# An antibody Fv against a TfoX-like protein

The surface covered by the starting Fv centered on a helix near the N-terminus of a TfoX-like protein from Roseobacteraceae. Acidic and nonpolar side chains shared this face, which extended onto neighboring strands and a helical patch near the C-terminus.

Target sequence: MALGDSDIAFALELFEPLGDLTTRRMFGGMAIYHQGVIFALLRSDATLLLKAEGDFRARLEADGWDRWTHTRKNGTETSMPYYIIPSEVLDDPESASDLARASLDSR

Starting Fv: VH: QVQLQESGGGLVQPRGSLKLSCAASGFTFSDYYMNWVRQAPGKGLEWVARILTRARNYATYYADSVRDRFTISRDDSQSMLYLQMNNLKTEDTGIYYCVRYKVGYSFNYWGQGTTLTVSS VL: DIQLTQSPSSLAVSAGEKVTMNCKSSQNLLLRITKRNLLAWYRQKPGQSPKLLIYWASTRESGVPDRFTGSGSGTDFTLTISSVQAEDLAVYYCKQYFSGHTFGGGTKLEIK

Predicted structure:
């Protein structure tokens, strides 16, 4: 099922406090940028993911966030530096925006 | 405490103009989409207009019934929302509410309203 | 544009009785990203501005008494007041915020 306009609108509204948001269609989903820096991905199945590297990645993993993994044809897994945003964060725009800022600040 | 206080209502002749104001306090006004909702005497609620934030280039949206006659605007430095109403009609008569939108939660705070009467 | 139809348009009950009112949407209000139904219920007491009672179809706003229960999903939604009190004299509105903002026509509740 393709990504709906309401899902896209919600994702942009959620991160509104960052300002300077731009988007690009990717793989049937949508990548979200702040000032040209990607920090989030909305997959075509309406899963919203946060990009995380370095210490921030370790923090999210310690907090139990699920990492996006993709299984290749040969059975090997490829880990993507994107983490599924939990429902409690989606319900809390202030928390979501704070975490998006941390994603942008990660090395 | 979140507070929204409307002002500027009054009695206006048909085809006249009036500007409503809404003073906001108790929250970071610049972070929120703001709306006007109206209610004709003895009638239900009708959404009128919405203005987004600076991040969304202050985009505006209007109900068909007011398009091209009303202009919503905001001043983030003064935490003020405005509604300029031109070419007023008797069906514009009603109470006008300033309303804050919370992402995911709908309209969670309403002002007390200001009354517009359009009458010959 | 999403249309909301509320029923009944009005009703009268005695204090302590259970009241049920309905809101039907022309479109599914389930947001896939959050899995929330973007439907809200408002109460407007005479002479007052509307007050948010329920959001996400079934979640009570802070300070709203337990007697108010929202239910339903997709296109069919219900507000129930389990034991009506005199102060519940009001018009009740449903509102969708899935795409834009649209109010239902309201249900007027009178207390005998």
């Amino acid at each position: 099922m393709a990504l709906g306009d309401s899902d896209i609108a919600f994702a942009l509204e959620l991160f509104e406090p960052l300002g300077d948001l731009t988007t690009r269609r990717m793989f049937g989903g949508m990548a979200i940028y702040h000032q040209g820096v990607i920090f989030a991905l909305l997959r075509s199945d309406a899963t919203l993911l946060l990009k995380a590297e370095g210490d921030f990645r370790a923090r999210l993993e310690a907090d139990g966030w699920d990492r996006w993994t993709h299984t290749r044809k040969n059975g090997t897994e490829t880990s993507m530096p994107y983490y599924i945003i939990p429902s409690e964060v989606l319900d809390d725009p202030e928390s979501a925006s704070d975490l998006a800022r941390a994603s942008l600040d990660s090395r | 405490q979140v507070q929204l206080q409307e002002s500027g209502g009054g009695l206006v002749q048909p085809r006249g103009s009036l500007k409503l104001s809404c003073a906001a306090s108790g929250f970071t006004f610049s972070d929120y989409y703001m709306n006007w909702v109206r209610q004709a005497p003895g009638k239900g609620l009708e959404w009128v207009a919405r203005i987004l934030t600076r991040a969304r280039n202050y985009a505006t949206y209007y109900a068909d019934s007011v398009r091209d006659r009303f202009t919503i605007s905001r001043d983030d430095s003064q935490s003020m929302l405005y509604l300029q109403m031109n070419n007023l009609k008797t069906e514009d008569t009603g109470i006008y509410y300033c309303v804050r939108y919370k992402v995911g939660y709908s309209f969670n705070y309403w002002g007390q309203g200001t009354t517009l009467t359009v009458s010959s | 544009d999403i249309q909301l139809t509320q029923s009944p348009s009005s009703l009268a009950v005695s204090a302590g009785e259970k009241v049920t009112m309905n809101c039907k949407s022309s479109q599914n209000l389930l947001l896939r990203i959050t899995k929330r139904n973007l439907l809200a219920w408002y109460r407007q007491k005479p002479g007052q501005s509307p007050k948010l009672l329920i959001y996400w179809a079934s979640t009570r706003e802070s300070g709203v008494p337990d007697r108010f229960t929202g239910s339903g999903s997709g296109t069919d939604f219900t507000l129930t007041i389990s034991s009506v009190q005199a102060e519940d004299l009001a018009v009740y509105y449903c509102k969708q915020y899935f795409s834009g903002h649209t109010f239902g026509g309201g249900t007027k509740l009178e207390i005998k």

The heavy chain (HC) lay over the target's Glu13 and Glu16, while the first hypervariable loop of the light chain (LC) covered Ser6, Asp7 and Phe10. Both chains reached Asp91. Antibody residues carry HC or LC throughout, and unprefixed residues belong to the target. Numbering is sequential along each chain and follows no antibody scheme.

All structures were modeled, and every binding effect is a prediction from them, not a measurement. Each variant was built on and compared with the working design, the best one up to that point.

## HC Y33M

HC Tyr33, in CDR-H1, packed against Glu13 and Glu16 and hydrogen-bonded to the latter. The model suggested that changing it to methionine did not appreciably affect recognition of the target, so the tyrosine stayed.

The methionine touched only Glu13, and HC Tyr101 lost its hydrogen bond to that glutamate. Since these losses cost so little, the tyrosine was probably making modest use of its acidic surroundings.

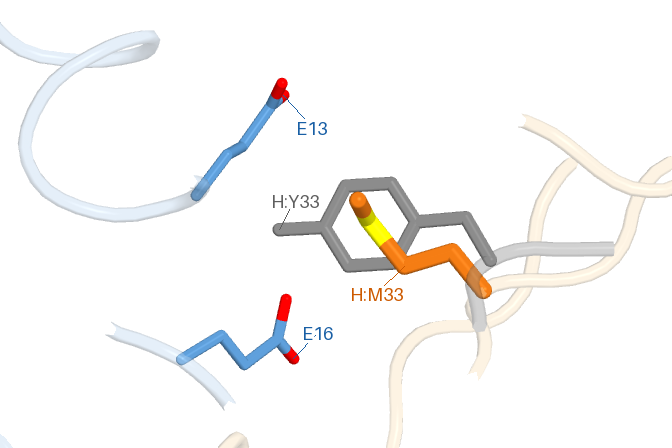
HC Y33M beside Glu13 and Glu16, with the old side chain in gray, the new one in orange and target residues in blue. Each close-up shows one of several predicted models, with close polar atoms joined by dashes; the text follows the consensus of the predictions, so the two can differ.

## HC Y33R

The same tyrosine, lying against the two glutamates, was next replaced by arginine. Given this change, the variant was expected to surpass the working design in binding, and it became the new working design.

HC Arg33 packed on Glu13 and formed salt bridges with both Glu13 and Glu16, although HC Ala55 lost contact with Gly19. The glutamates sit about one helical turn apart, within reach of a single guanidinium group. Charge complementarity likely supplied what neither tyrosine nor methionine could.

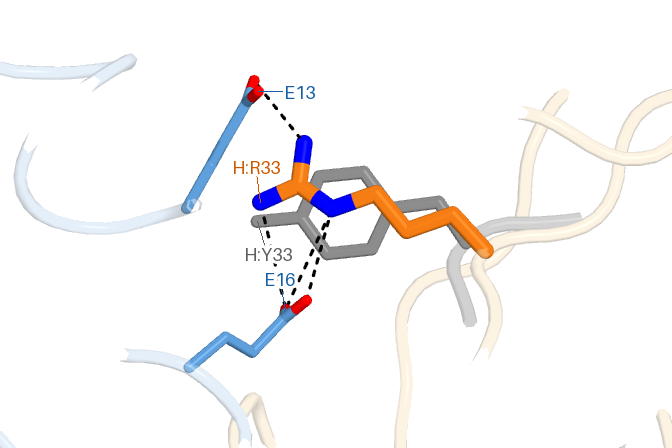
HC Y33R with Glu13 and Glu16.

## HC N108D

HC Asn108, in CDR-H3, had no steady contact with the target. An aspartate here was predicted to preserve roughly the affinity of the working design, and it was not kept.

The aspartate also stayed clear of the target, so its charge presumably mattered little. HC Val103 picked up packing against Pro93 without an evident benefit.

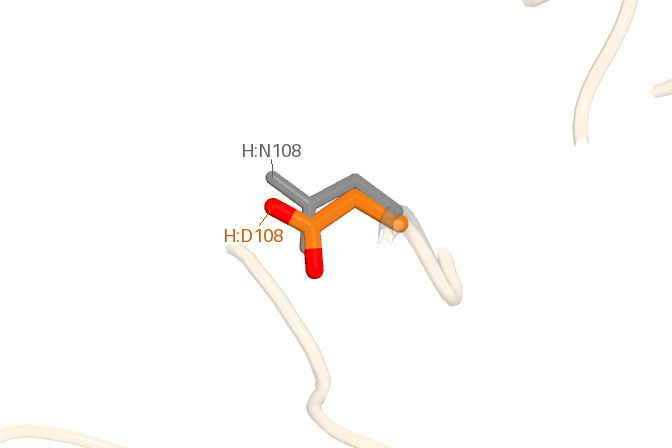
HC N108D, with no target residue near enough to be drawn.

## HC Y101G with LC I33T

HC Tyr101, in CDR-H3, only grazed Glu13 in the working design. LC Ile33, in CDR-L1, packed against Asp7, Phe10, Leu42 and Leu48, and its backbone hydrogen-bonded to Asp7. With glycine and threonine introduced in their respective places, the computed verdict for binding was severe impairment, and the pair was dropped.

The variant could not be placed reliably on the target. Threonine puts a hydroxyl into a largely nonpolar site, while glycine removes an aromatic ring and may loosen CDR-H3. Either or both could have been responsible.

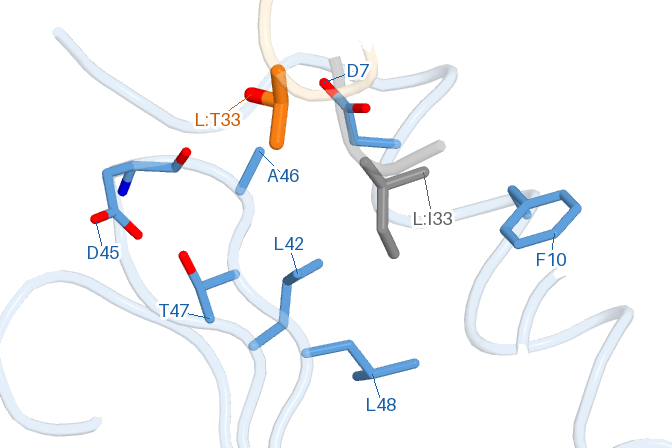
LC I33T, with the variant laid onto the earlier design's pose, near Asp7, Phe10, Leu42, Ala46 and Leu48.

## HC Y101A with LC L31V

Here HC Tyr101, at the edge of Glu13, became alanine, and LC Leu31, which rested on Ser6, Asp7 and Phe10, became valine. The variant's predicted binding underperformed the working design by a wide margin, and neither change was retained.

The alanine had no steady contact, and the valine reached only Phe10. HC Thr53 and HC Ala55 stopped packing on Glu16, and HC Val103 left Phe10 while gaining Pro93. New salt bridges, from HC Arg56 to Glu16 and from LC Arg32 to Asp7, did not compensate. The smaller side chains may have left the helix poorly enclosed, but their effects could not be separated.

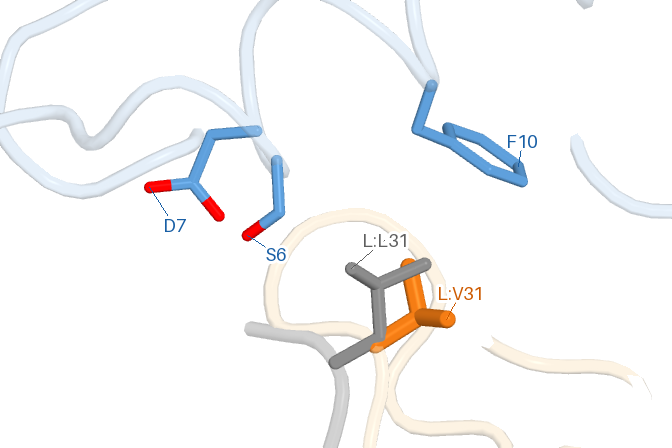
LC L31V with Ser6, Asp7 and Phe10.

## LC L31S

This variant changed only LC Leu31, the residue covering Ser6, Asp7 and Phe10. Modeled as serine, it appeared to impair binding heavily, and the leucine remained.

No dependable binding orientation emerged. Serine is too short and polar to reproduce leucine's packing against the helix. A need for nonpolar reach would explain this result and would also fit the earlier valine variant.

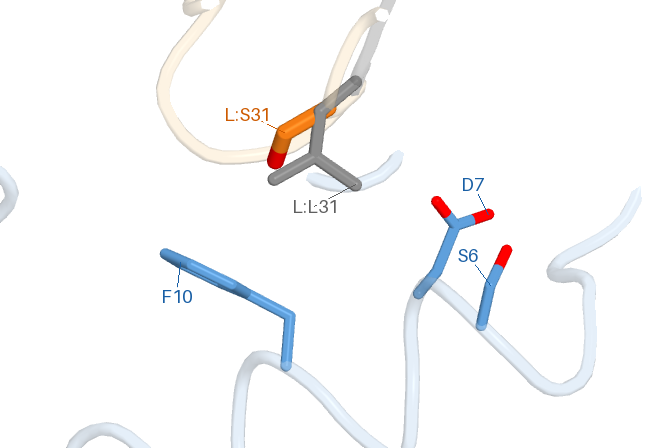
LC L31S alongside Ser6, Asp7 and Phe10.

## LC I33K

LC Ile33, seated among Asp7, Phe10, Leu42 and Leu48, was changed to lysine. The model suggested that this greatly hindered recognition, so the working design stood.

The placement of the Fv became uncertain. Although Asp7 was nearby, the isoleucine's other partners were hydrophobic, and burying a charged amine among them would probably be costly.

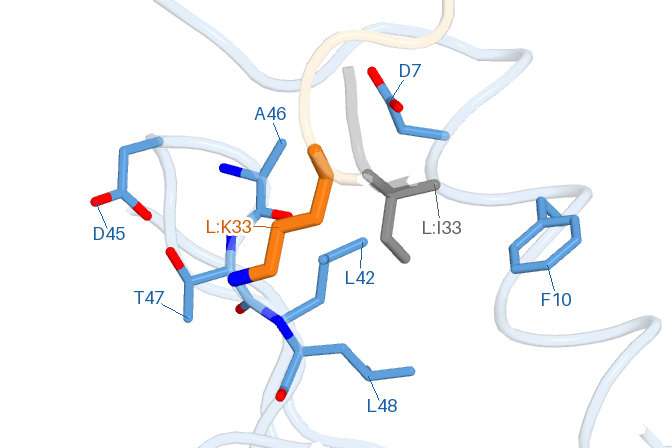
LC I33K, with the variant superimposed on the earlier design's pose, among Asp7, Phe10, Leu42, Ala46 and Leu48.

## LC R32P

In the working design, LC Arg32 packed on Ala46 and hydrogen-bonded through its backbone to Asp7. Given a proline there, the variant was expected to fall far short in binding, and it was set aside.

The Fv shifted on the target, the proline held no steady contact, and LC Ile33 lost Leu42. Proline lacks an amide hydrogen and restricts the backbone, so it likely both removed the bond to Asp7 and distorted CDR-L1.

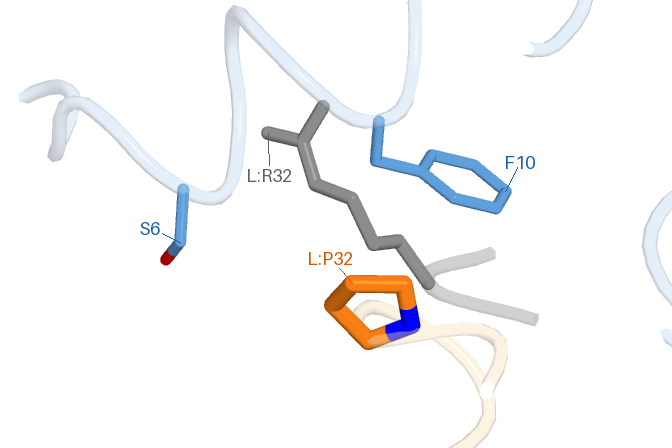
LC R32P near Ser6 and Phe10, with the old binder laid onto the new pose.

## HC L52N

HC Leu52, in CDR-H2, made only glancing contact with Glu16. Asparagine in its place was predicted to reduce affinity sharply relative to the working design, and it was not adopted.

The asparagine had no lasting target contact, and HC Thr53 no longer packed on Glu16. These small differences did not explain so large an effect. The leucine may have supported the shape of the loop.

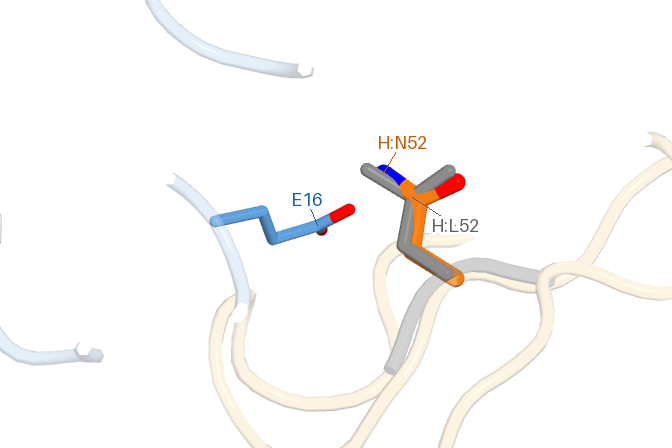
HC L52N near Glu16.

## HC T53H

The adjacent HC Thr53 packed on Glu16 and hydrogen-bonded to it. When histidine was introduced, the predicted verdict for binding was impairment, and threonine was kept.

The histidine still packed on Glu16 but made no hydrogen bond. HC Arg56 gained a salt bridge to that glutamate, and LC Ile33 traded Leu48 for Ala46 and Leu90. A small hydroxyl side chain probably fitted beside the carboxylate better than the bulkier ring.

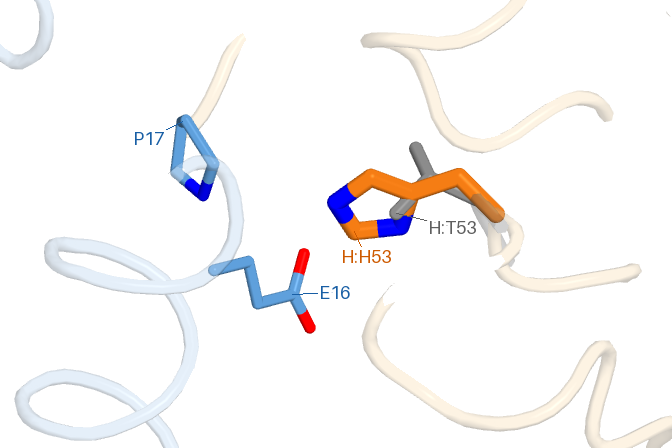
HC T53H with Glu16 and Pro17.

## LC T34I

LC Thr34, in CDR-L1, rested against Phe10. The isoleucine variant's computed binding paralleled that of the working design, which was left as it was.

The isoleucine kept Phe10 and added Leu90, while LC Ile33 gained Ala11. This position seemed to accept either a polar or a nonpolar branched side chain, with little reward for extra packing.

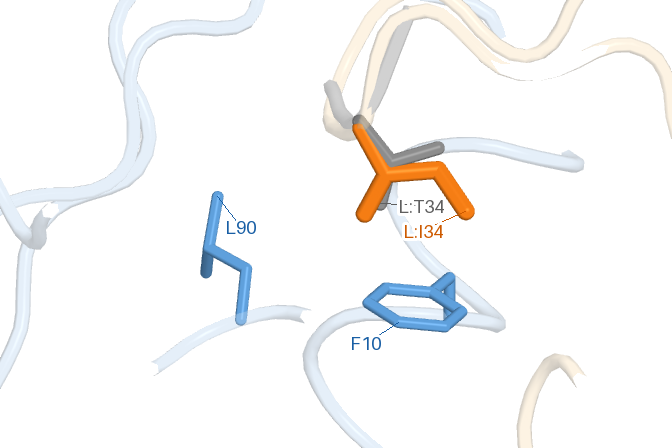
LC T34I with Phe10 and Leu90.

## HC G104V with LC H101D

HC Gly104, in CDR-H3, just brushed Phe10, and LC His101, in CDR-L3, had no steady target contact. Modeled together, valine at the first and aspartate at the second appeared to enhance binding, and both entered the working design.

HC Val104 packed on Pro93, whereas LC Asp101 remained out of steady contact. HC Tyr101 gained packing on Glu13 and LC Ile33 on Ala46, while HC Tyr105 lost its hydrogen bond to the Asp91 backbone. Valine against the proline ring was a plausible source of the gain, but the aspartate could have acted indirectly, and neither change was tested alone.

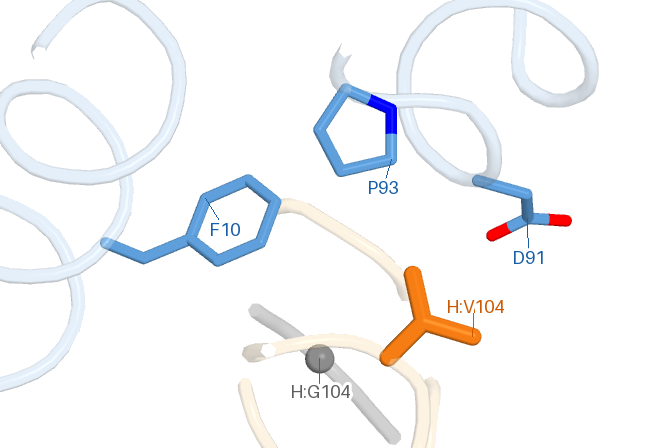
HC G104V with Phe10, Asp91 and Pro93.

## HC V104Y

The newly installed HC Val104, lying on Pro93, was changed to tyrosine. The model suggested that this hindered recognition, so valine was retained.

The tyrosine left Pro93, packed on Phe10 and Asp91, and hydrogen-bonded to Asp91. HC Tyr105 regained its bond to the Asp91 backbone and touched Pro93, and LC Thr34 reached Leu90, but HC Val103 lost Phe10. The large ring may have crowded its neighbor off Phe10, at a cost the added contacts did not repay.

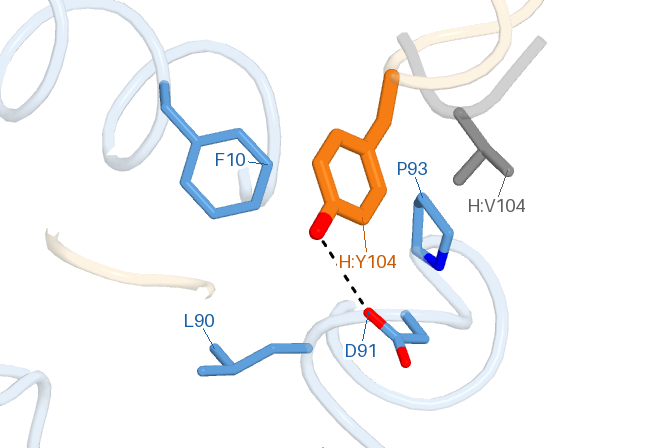
HC V104Y among Phe10, Leu90, Asp91 and Pro93.

## LC I33S

LC Ile33 now packed against Asp7, Phe10, Leu42, Ala46 and Leu90, still with its backbone bond to Asp7. Given serine instead, the variant was expected to bind far less well than the working design, and the isoleucine stayed.

The modeling found no trustworthy arrangement of the complex. Serine would leave most of the hydrophobic site unfilled. Together with the lysine and threonine variants, this pointed to a need for nonpolar bulk.

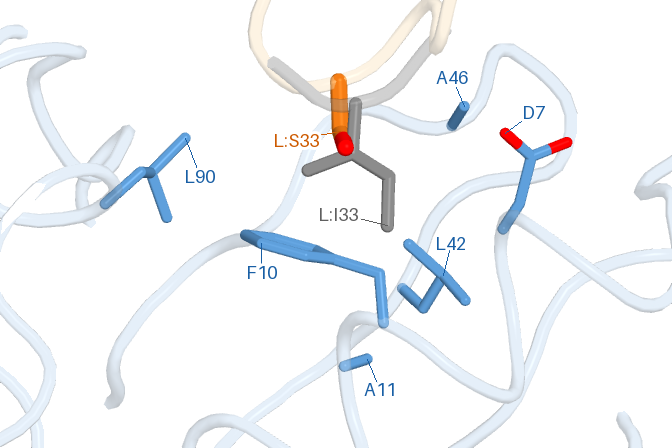
LC I33S with Asp7, Phe10, Ala11, Leu42, Ala46 and Leu90.

## HC V103L

HC Val103, in CDR-H3, packed on Phe10 and Glu13. Compared with the working design, leucine here was predicted to enhance affinity, and it was carried forward.

The leucine kept both partners and also reached Leu14 and Pro93. Its extra length probably let it span the nonpolar surface between the two helical segments without giving up Phe10.

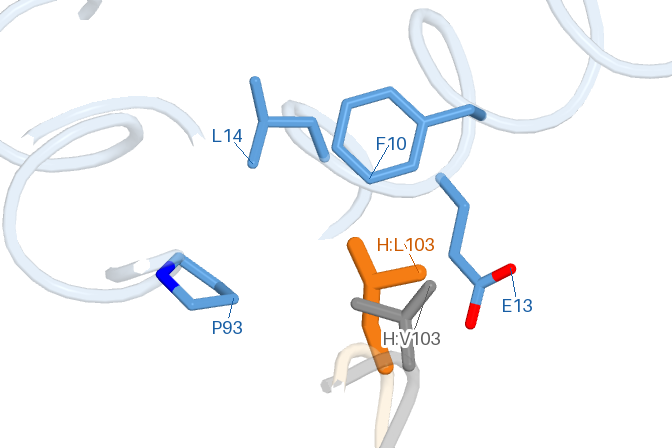
HC V103L with Phe10, Glu13, Leu14 and Pro93.

## What this target wants from a binder

The best design overall combined HC Y33R, HC V103L, HC G104V and LC H101D. It was predicted to bind far better than the starting Fv, with a confidently modeled interface.

Final Fv: VH: QVQLQESGGGLVQPRGSLKLSCAASGFTFSDYRMNWVRQAPGKGLEWVARILTRARNYATYYADSVRDRFTISRDDSQSMLYLQMNNLKTEDTGIYYCVRYKLVYSFNYWGQGTTLTVSS VL: DIQLTQSPSSLAVSAGEKVTMNCKSSQNLLLRITKRNLLAWYRQKPGQSPKLLIYWASTRESGVPDRFTGSGSGTDFTLTISSVQAEDLAVYYCKQYFSGDTFGGGTKLEIK

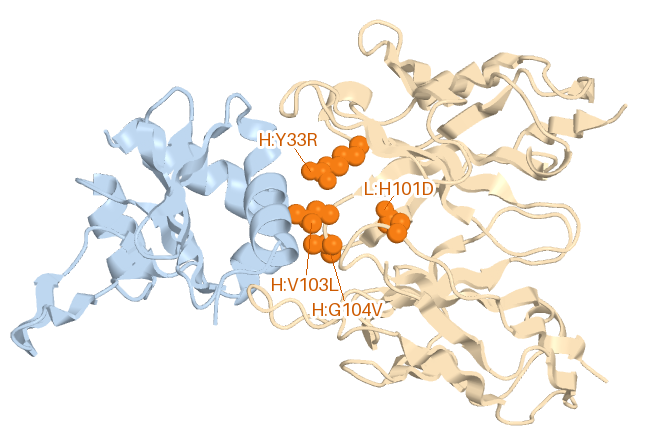
The whole final complex, with the target in pale blue, the binder in pale orange and side chains that differ from the start as orange spheres.

The predictions favored an aliphatic enclosure around Phe10. LC Leu31 lay along the helix, LC Ile33 filled the site toward Leu42, Ala46 and Leu90, and HC Leu103 extended to Leu14 and Pro93. A compact HC Val104 was preferred to tyrosine, although its advantage over glycine was seen only alongside LC Asp101.

At the acidic margins, the models favored HC Arg33 bridging Glu13 and Glu16, and CDR-L1 kept backbone hydrogen bonds to Asp7. LC Arg36 paired with Asp91 throughout the starting and final models but was never varied. HC Leu52 and HC Thr53 were best left alone, and HC Tyr101 seemed prudent to keep, though it was changed only in pairs.

The predictions argued against a small polar residue at LC 31, a polar or charged one at LC 33, proline at LC 32, and the rings tried at HC 53 and HC 104. Added contacts did not guarantee better predicted binding. The gains traceable to single changes came from matching the glutamates' charge and extending nonpolar packing while keeping hold of Phe10.